# Mutating a minibinder against an mRNA interferase

The target is the mRNA interferase from Paludisphaera borealis.

Target sequence: MAASPGEIFRGDLWYADLNPVRGHEQGGARPVLIVSVDSFHQGRSGLVWVLPITSVEKKIRSRIALSVGEGGLSLPSFVICEAIRSISIDRLDRRLGTASTETLAKVENWVKTLLGI

Starting minibinder: QNYSEEDALEAAKAILEAAEKGDEDSYERAADQLAYVSDQMPKPYQEKIAEIFEEKDWEKKIELMKKFVEELQ

The two are predicted to dock like this:
């Protein structure tokens, strides 16, 4: 069932279709972490800011590991903090769960770092 | 259905091909595709795929993936 704005909360995990993409962008259907504030993506913009999630471990500091089972994900999962995207809420397919407060804090710190704020 | 198994087989073969070539970008794309397909498969498949992804020893991970491909063919 497609997402409605009122169902989308910061810190939640959703499956999203990120195609089409170019270059080294993270494409395909995959989990994403919602990082925009609720007032933004629940409003009139029709947009949400997300970070893609991969099941591939790499030695990259800005890839934050989720705990086993966290957010409804059963596979090893890593939030790609450097790959923030603004996407249409229409790309969100299905809610998976919610990230822990510890994970959100780590992700937020890395996003702030990458933005220089 | 059965084409979920076909999608899993295709992704797993792409994983093995990328691993053999040392192509990290192709490996990551194929692995994330298998993860997506796994979510749509019956629980026993999900558990087997999770076991492969959780394996930290690269050679053992590839051996498990080869066995998975053989079981699907």
């Amino acid at each position: 069932m497609a997402a409605s704005p009122g169902e989308i909360f910061r810190g939640d995990l959703w499956y999203a279709d990120l195609n089409p993409v170019r270059g080294h962008e993270q494409g395909g259907a995959r989990p994403v972490l919602i990082v925009s504030v609720d007032s933004f993506h629940q409003g009139r913009s029709g947009l949400v800011w997300v970070l893609p999630i991969t099941s591939v471990e790499k030695k990259i500091r800005s890839r934050i590991a989720l705990s086993v089972g966290e957010g409804g994900l059963s596979l090893p999962s890593f939030v790609i903090c450097e790959a923030i995207r603004s996407i249409s809420i229409d790309r969100l397919d299905r809610r998976l769960g919610t990230a822990s407060t510890e994970t959100l804090a780590k992700v937020e710190n890395w996003v702030k770092t990458l933005l220089g704020i | 259905q059965n084409y979920s198994e076909e999608d899993a087989l295709e992704a797993a073969k792409a994983i093995l091909e990328a691993a053999e070539k040392g192509d990290e970008d192709s490996y990551e794309r194929a692995a994330d595709q298998l993860a997506y397909v796994s979510d749509q498969m019956p629980k026993p498949y999900q558990e087997k795929i999770a076991e492969i992804f959780e394996e930290k020893d690269w050679e053992k991970k590839i051996e498990l993936m080869k066995k998975f491909v053989e079981e699907l063919q």

All structures and binding effects described here come from computation, so they are predictions rather than measurements.

## Helix 2 and its surroundings

The first variant, Y36F in the binder's helix 2, scored below the starting design. Tyr36 had rested against the target's Tyr15 and Ala29, and phenylalanine kept both while also reaching Arg30 and Pro31. The contacts did not explain the decline, although the hydroxyl may suit a partly exposed site.

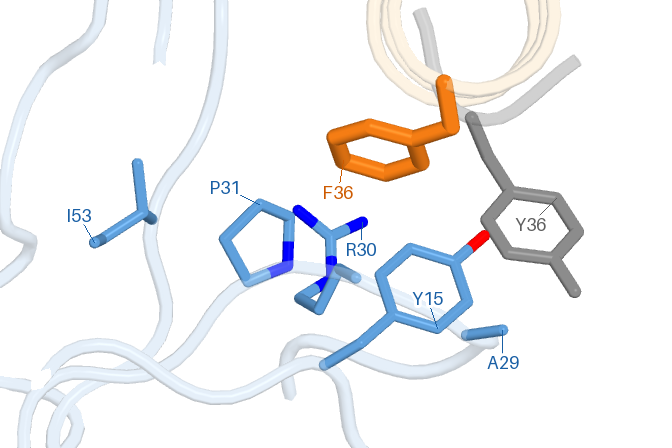
Y36F near the target's Tyr15, Ala29, Arg30 and Pro31, with the old side chain in gray, the new one in orange and target residues in blue. In every panel, a dashed line is a polar contact in that particular model; the description keeps to bonds found in a majority of the models.

With A31Y, D39N and E59K together, predicted affinity increased, and this variant became the baseline. Ala31 had only grazed the target's Val56, whereas the larger Tyr31 lay against Ser55 and Val56. Asn39 traded the aspartate's salt bridge to the target's Arg94 for hydrogen bonds to Tyr15, Arg94 and the Gly72 backbone, helped by an amide that can both donate and accept. Position 59, in helix 4, made no lasting contact either way.

Elsewhere, the binder's Glu24 gained a salt bridge to Lys58 and its Ile49 met Leu75, while its Tyr27 lost Val56 and its Glu28 lost Arg63. No single mutation could be credited.

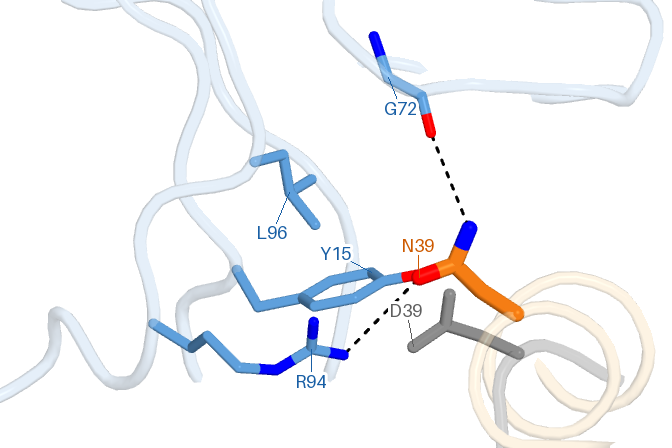
D39N with the target's Tyr15, Gly72, Arg94 and Leu96.

Combining E24D, A35G and E54R was predicted to be strongly deleterious, and no reliable complex emerged. In the baseline, Glu24 had paired with the target's Lys58, Ala35 had brushed Tyr15, Ser55 and Leu75, and Glu54 in helix 3 had leaned on Pro76. A shortened acid, a helix-loosening glycine and a charge reversal could each have contributed.

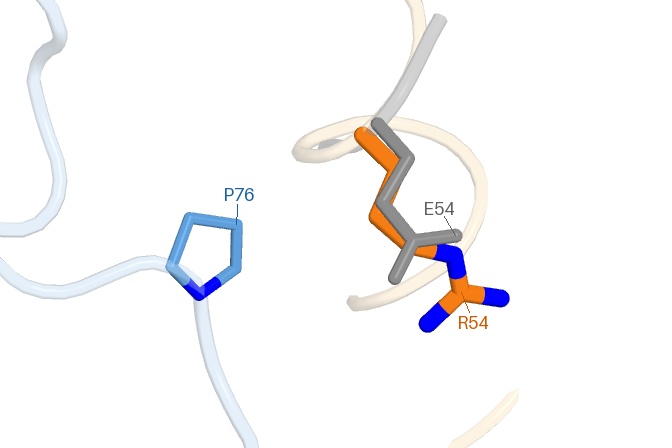
E54R beside the target's Pro76.

D32A scored far below the baseline and left the binding mode uncertain. Asp32 in helix 2 had nestled against the target's Arg30 and Thr54, forming a salt bridge with the first and hydrogen bonds to the second and to the Ser55 backbone. A methyl group can supply none of those polar bonds, which suggested that they anchored the complex.

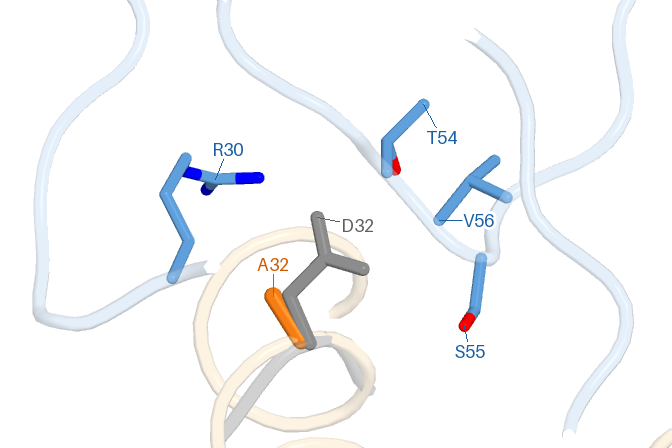
D32A laid onto the earlier design's pose, with the target's Arg30, Thr54, Ser55 and Val56.

R29K was predicted to be neutral and was not retained. Neither side chain at this helix 2 position engaged the target consistently, and the exchange preserved the positive charge.

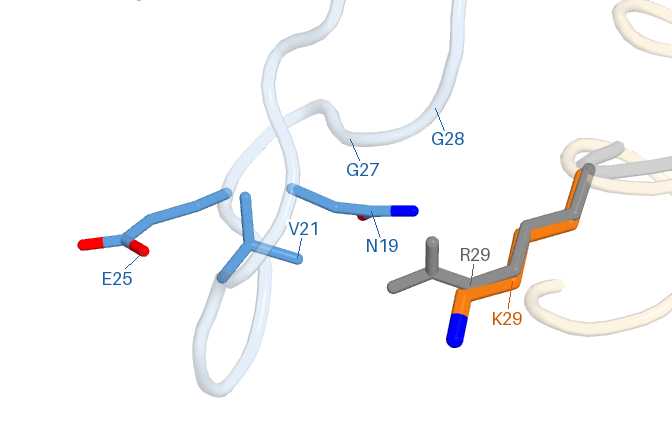
R29K with the target's Asn19, Val21, Glu25, Gly27 and Gly28.

The modelled interaction became much weaker with D32E. Glutamate reproduced the aspartate's contacts with the target's Arg30, Thr54 and Ser55, but the binder's Ile49 came away from Leu75. Perhaps the extra methylene could be accommodated only by shifting the binder. Together with D32A, this suggested that the site needed both the charge and the short reach of aspartate.

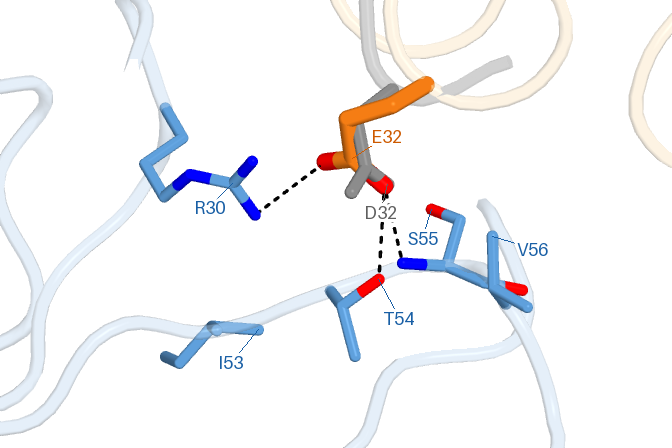
D32E among the target's Arg30, Ile53, Thr54, Ser55 and Val56.

Q40S left predicted affinity about level, so the baseline kept glutamine. Gln40 in helix 2 had made only glancing contact with the target's Arg94, and the shorter serine seemed to give up little by losing it.

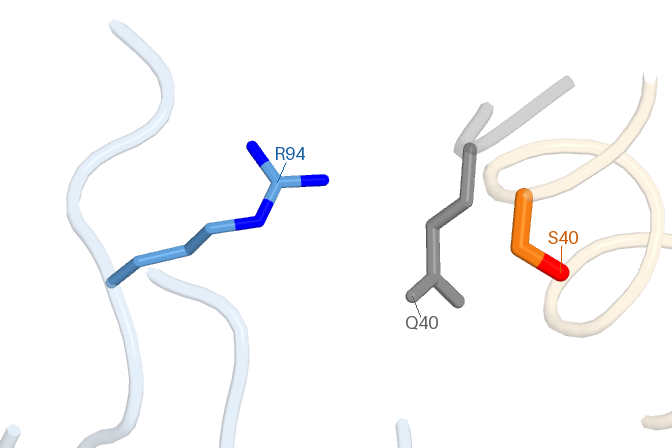
Q40S near the target's Arg94.

On its own, E24D was expected to reduce affinity. Glu24 had formed a salt bridge with the target's Lys58, but aspartate, one carbon shorter, found no steady partner. The decline was smaller than in the earlier triple mutant, implying that A35G, E54R or both had added to that loss.

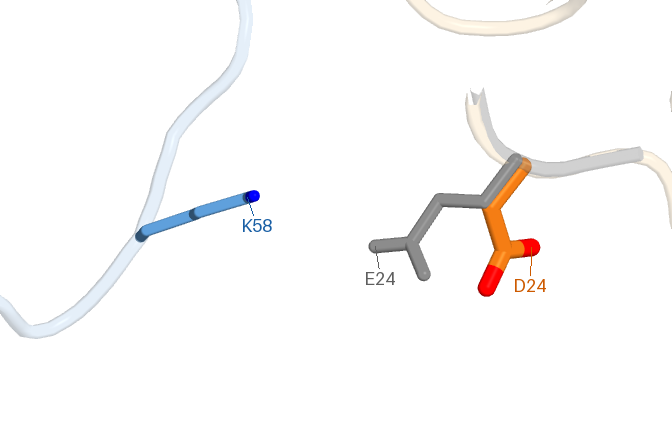
E24D and the target's Lys58.

S38L scored below the baseline. Like serine, leucine at this helix 2 position only skimmed the target's Leu75. The binder's Asn39 moved against Leu75 and its Gln40 against Tyr15, but Asn39 lost its hydrogen bond and packing with Tyr15, and Glu24 lost its bridge to Lys58. The added bulk apparently disturbed its neighbours without earning a substantial contact itself.

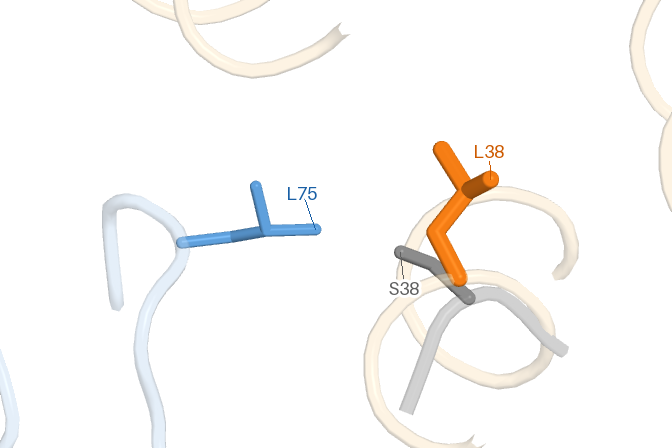
S38L next to the target's Leu75.

Predicted affinity fell sharply when E28D, Y31F and K56R were introduced together, and the complex could not be placed with confidence. Glu28 had lain against the target's Val56 and paired with Lys58, Tyr31 had covered Ser55 and Val56, and the binder's loop residue Lys56 had paired with Glu57. Each exchange was conservative, yet all acted on one target loop, where changes in reach or shape may have compounded.

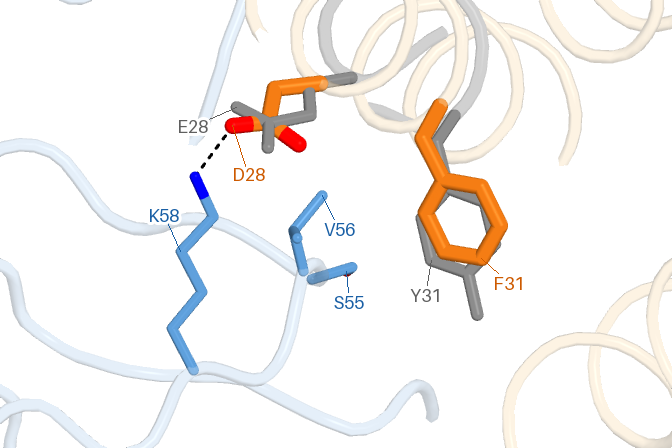
E28D and Y31F with the target's Ser55, Val56 and Lys58.

A variant carrying Y31R, Y36V and Q40F was expected to reduce affinity greatly, and it yielded no dependable pose. It removed the ring lying on the target's Ser55 and Val56 and the ring on Tyr15 and Ala29, and put a hydrophobic side chain near Arg94. Losing both tyrosines was a plausible cause, though the effects were not separated.

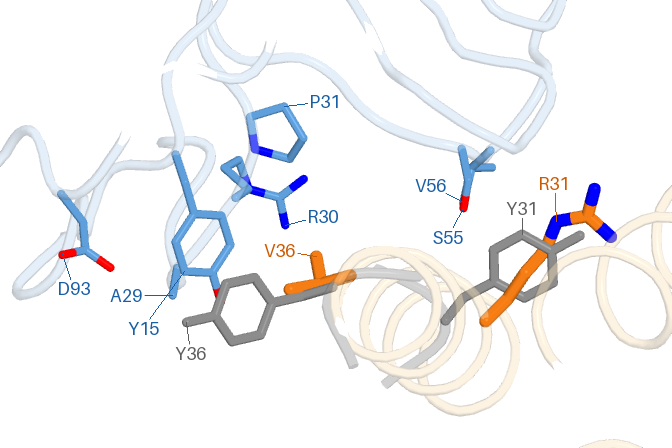
Y36V and Y31R with target residues including Tyr15, Ala29, Ser55 and Val56.

## Helix 3 and the target's Leu75 loop

F53Y was predicted to be beneficial and joined the baseline. Tyrosine in helix 3 sat against the target's Ser55, Leu75 and Pro76, just as phenylalanine had. The unchanged contacts left the gain unexplained, though a hydroxyl might be comfortable at the edge of this mixed polar and nonpolar patch.

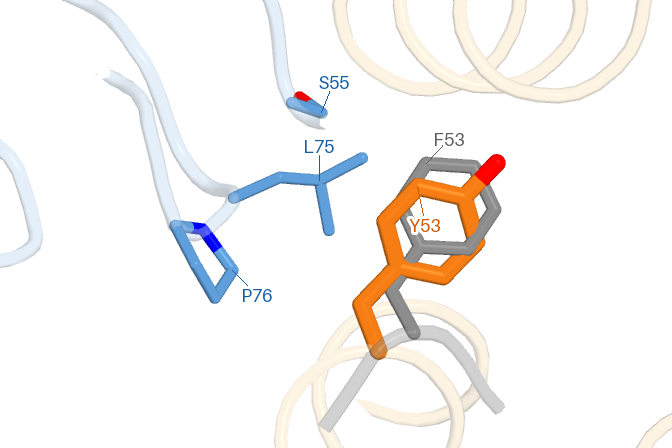
F53Y against the target's Ser55, Leu75 and Pro76.

A50S made the modelled interaction far weaker. Ala50 in helix 3 had lightly touched the target's Ser74 and Leu75, and serine kept only the slight contact with Leu75. That small change hardly accounted for the effect, but a polar hydroxyl may have been costly beside a hydrophobic surface.

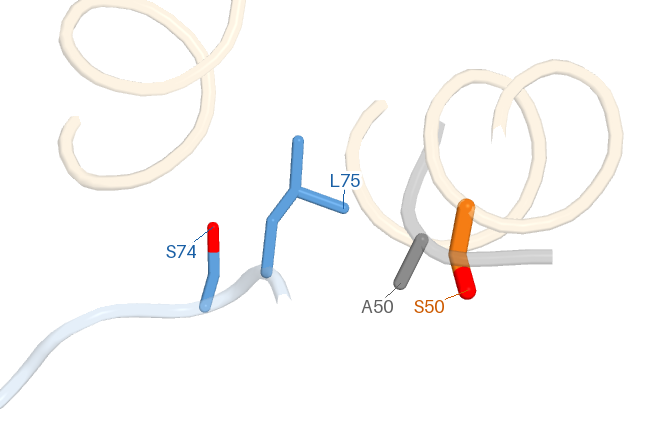
A50S near the target's Ser74 and Leu75.

With A50L, predicted affinity increased greatly, and the mutation was carried forward. Where alanine had scarcely reached the target, leucine settled against Val68, Leu75 and Pro76, apparently filling a hydrophobic space. The binder's Asn39 also gained contact with Leu73 and its Gln40 with Tyr15, while its Tyr53 and Glu54 gave up Pro76.

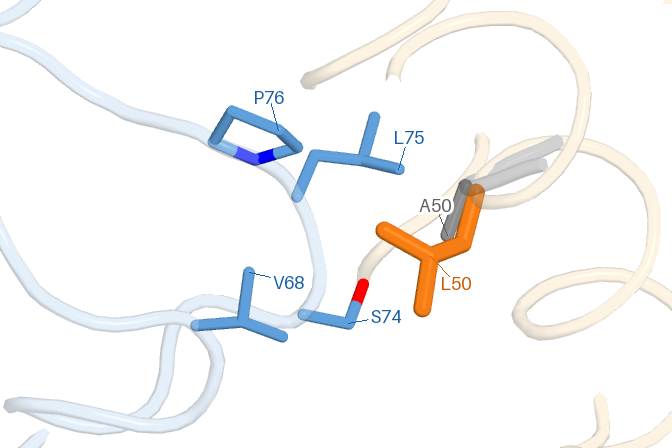
A50L with the target's Val68, Ser74, Leu75 and Pro76.

## Where helices 2 and 3 meet the target

Tried on this new baseline, Y36F was again predicted to be deleterious. Phe36 stayed on the target's Tyr15 and Ala29 and added a backbone hydrogen bond to Tyr15, while the binder's Ser38 bonded to Ser74. However, Asn39 lost its hydrogen bond to the target's Gly72 backbone, and Gln40 lost its packing on Tyr15 and a hydrogen bond it had by then formed with Arg94. Tyrosine was thus preferred in both backgrounds, though its hydroxyl had no evident partner.

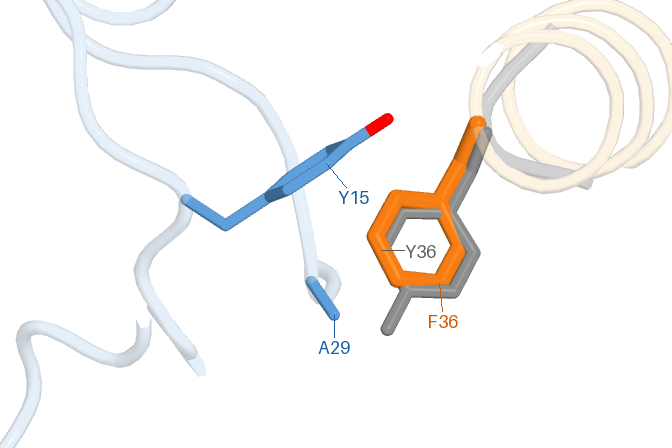
Y36F beside the target's Tyr15 and Ala29.

A35F scored far below the baseline, with no trustworthy binding mode. Ala35 in helix 2 had just touched the target's Ser55 and Leu75. Its light contact probably reflected a narrow gap that could not hold a ring.

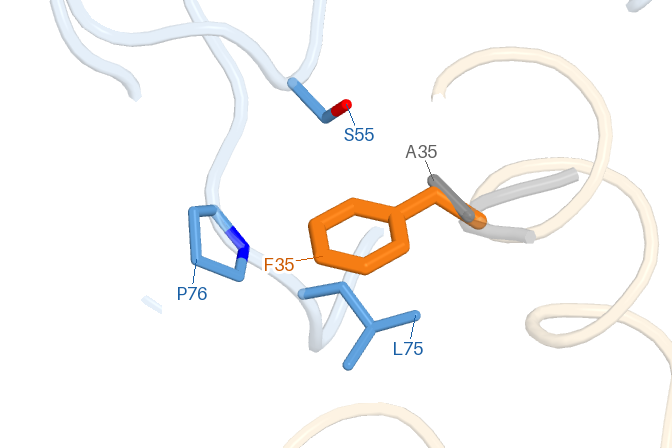
A35F with the target's Ser55, Leu75 and Pro76.

L50Y was expected to reduce affinity substantially. Tyrosine met the same target residues as leucine, Val68, Leu75 and Pro76, but the binder's Gln40 lost both Tyr15 and Arg94. The larger, more polar ring may have fitted poorly and displaced helix 2. Among the four residues tried here, the pattern pointed to a nonpolar site of about leucine's size.

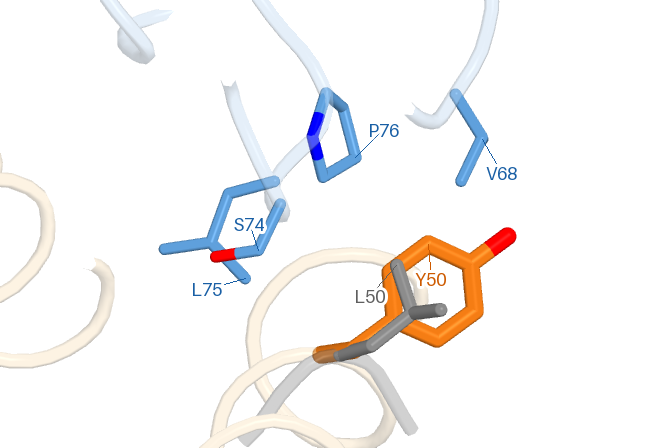
L50Y with the target's Val68, Ser74, Leu75 and Pro76.

The modelled interaction weakened greatly with N39D, L50A and M65F. Asn39 had hydrogen-bonded to the target's Tyr15 and Ser74 and to the backbone of Gly72 and Ser74, while resting on Leu73. Aspartate instead lay against Tyr15 and paired with Arg94. Ala50 kept only a faint contact with Leu75, and position 65 in helix 4 stayed out of the interface. The binder's Gln40 lost Tyr15 and Arg94, and its Gln46 lost Ser74. Undoing A50L probably explained much of the drop, but the other mutations' shares remained unknown.

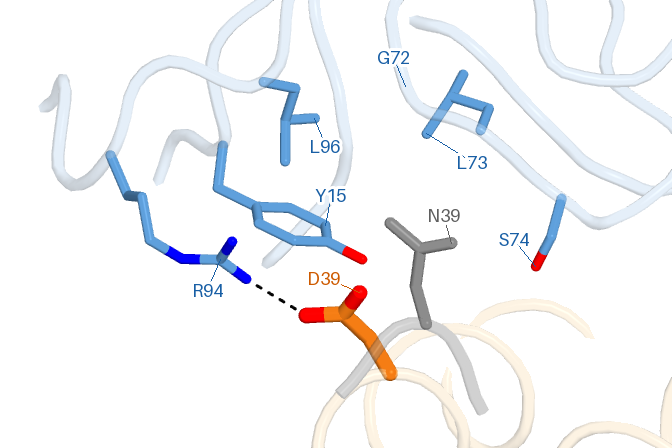
N39D with the target's Tyr15, Gly72, Leu73, Ser74, Arg94 and Leu96.

## The interface as a whole

The best design carried A31Y, D39N, A50L, F53Y and E59K. It scored far above the starting design, and its interface was predicted with confidence.

Final sequence: QNYSEEDALEAAKAILEAAEKGDEDSYERAYDQLAYVSNQMPKPYQEKILEIYEEKDWKKKIELMKKFVEELQ

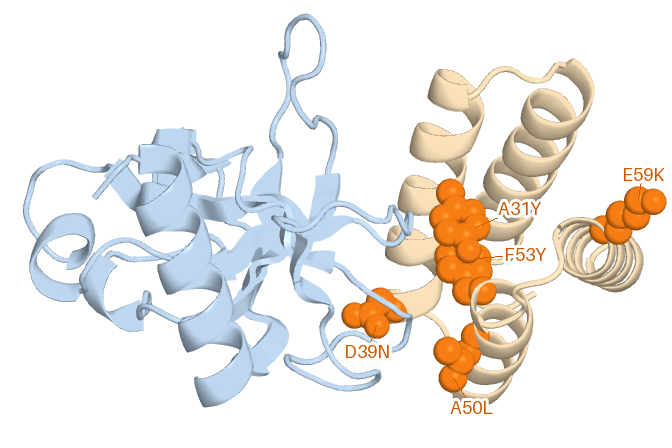
The final complex, with the target in pale blue, the binder in pale orange and side chains that differ from the start as orange spheres.

The predictions favored a binder with aspartate at position 32, facing the target's Arg30, Thr54 and Ser55, and leucine at 50, against Val68, Leu75 and Pro76. Around these anchors they preferred tyrosine to phenylalanine at 36, on the target's Tyr15 and Ala29, and at 53, on Ser55 and Leu75. Tyr31 over the target's Val56 and the hydrogen-bonding Asn39 beside Tyr15 and Ser74 also belonged to the favored interface, though neither was tested alone.

At the rim, the best model had the binder's Glu28 and Lys56 complementing the target's Lys58 and Glu57, and glutamate had outscored aspartate at 24. The predictions argued against removing or lengthening the acid at 32, adding bulk at 35 or 38, and placing a small, polar or oversized side chain at 50.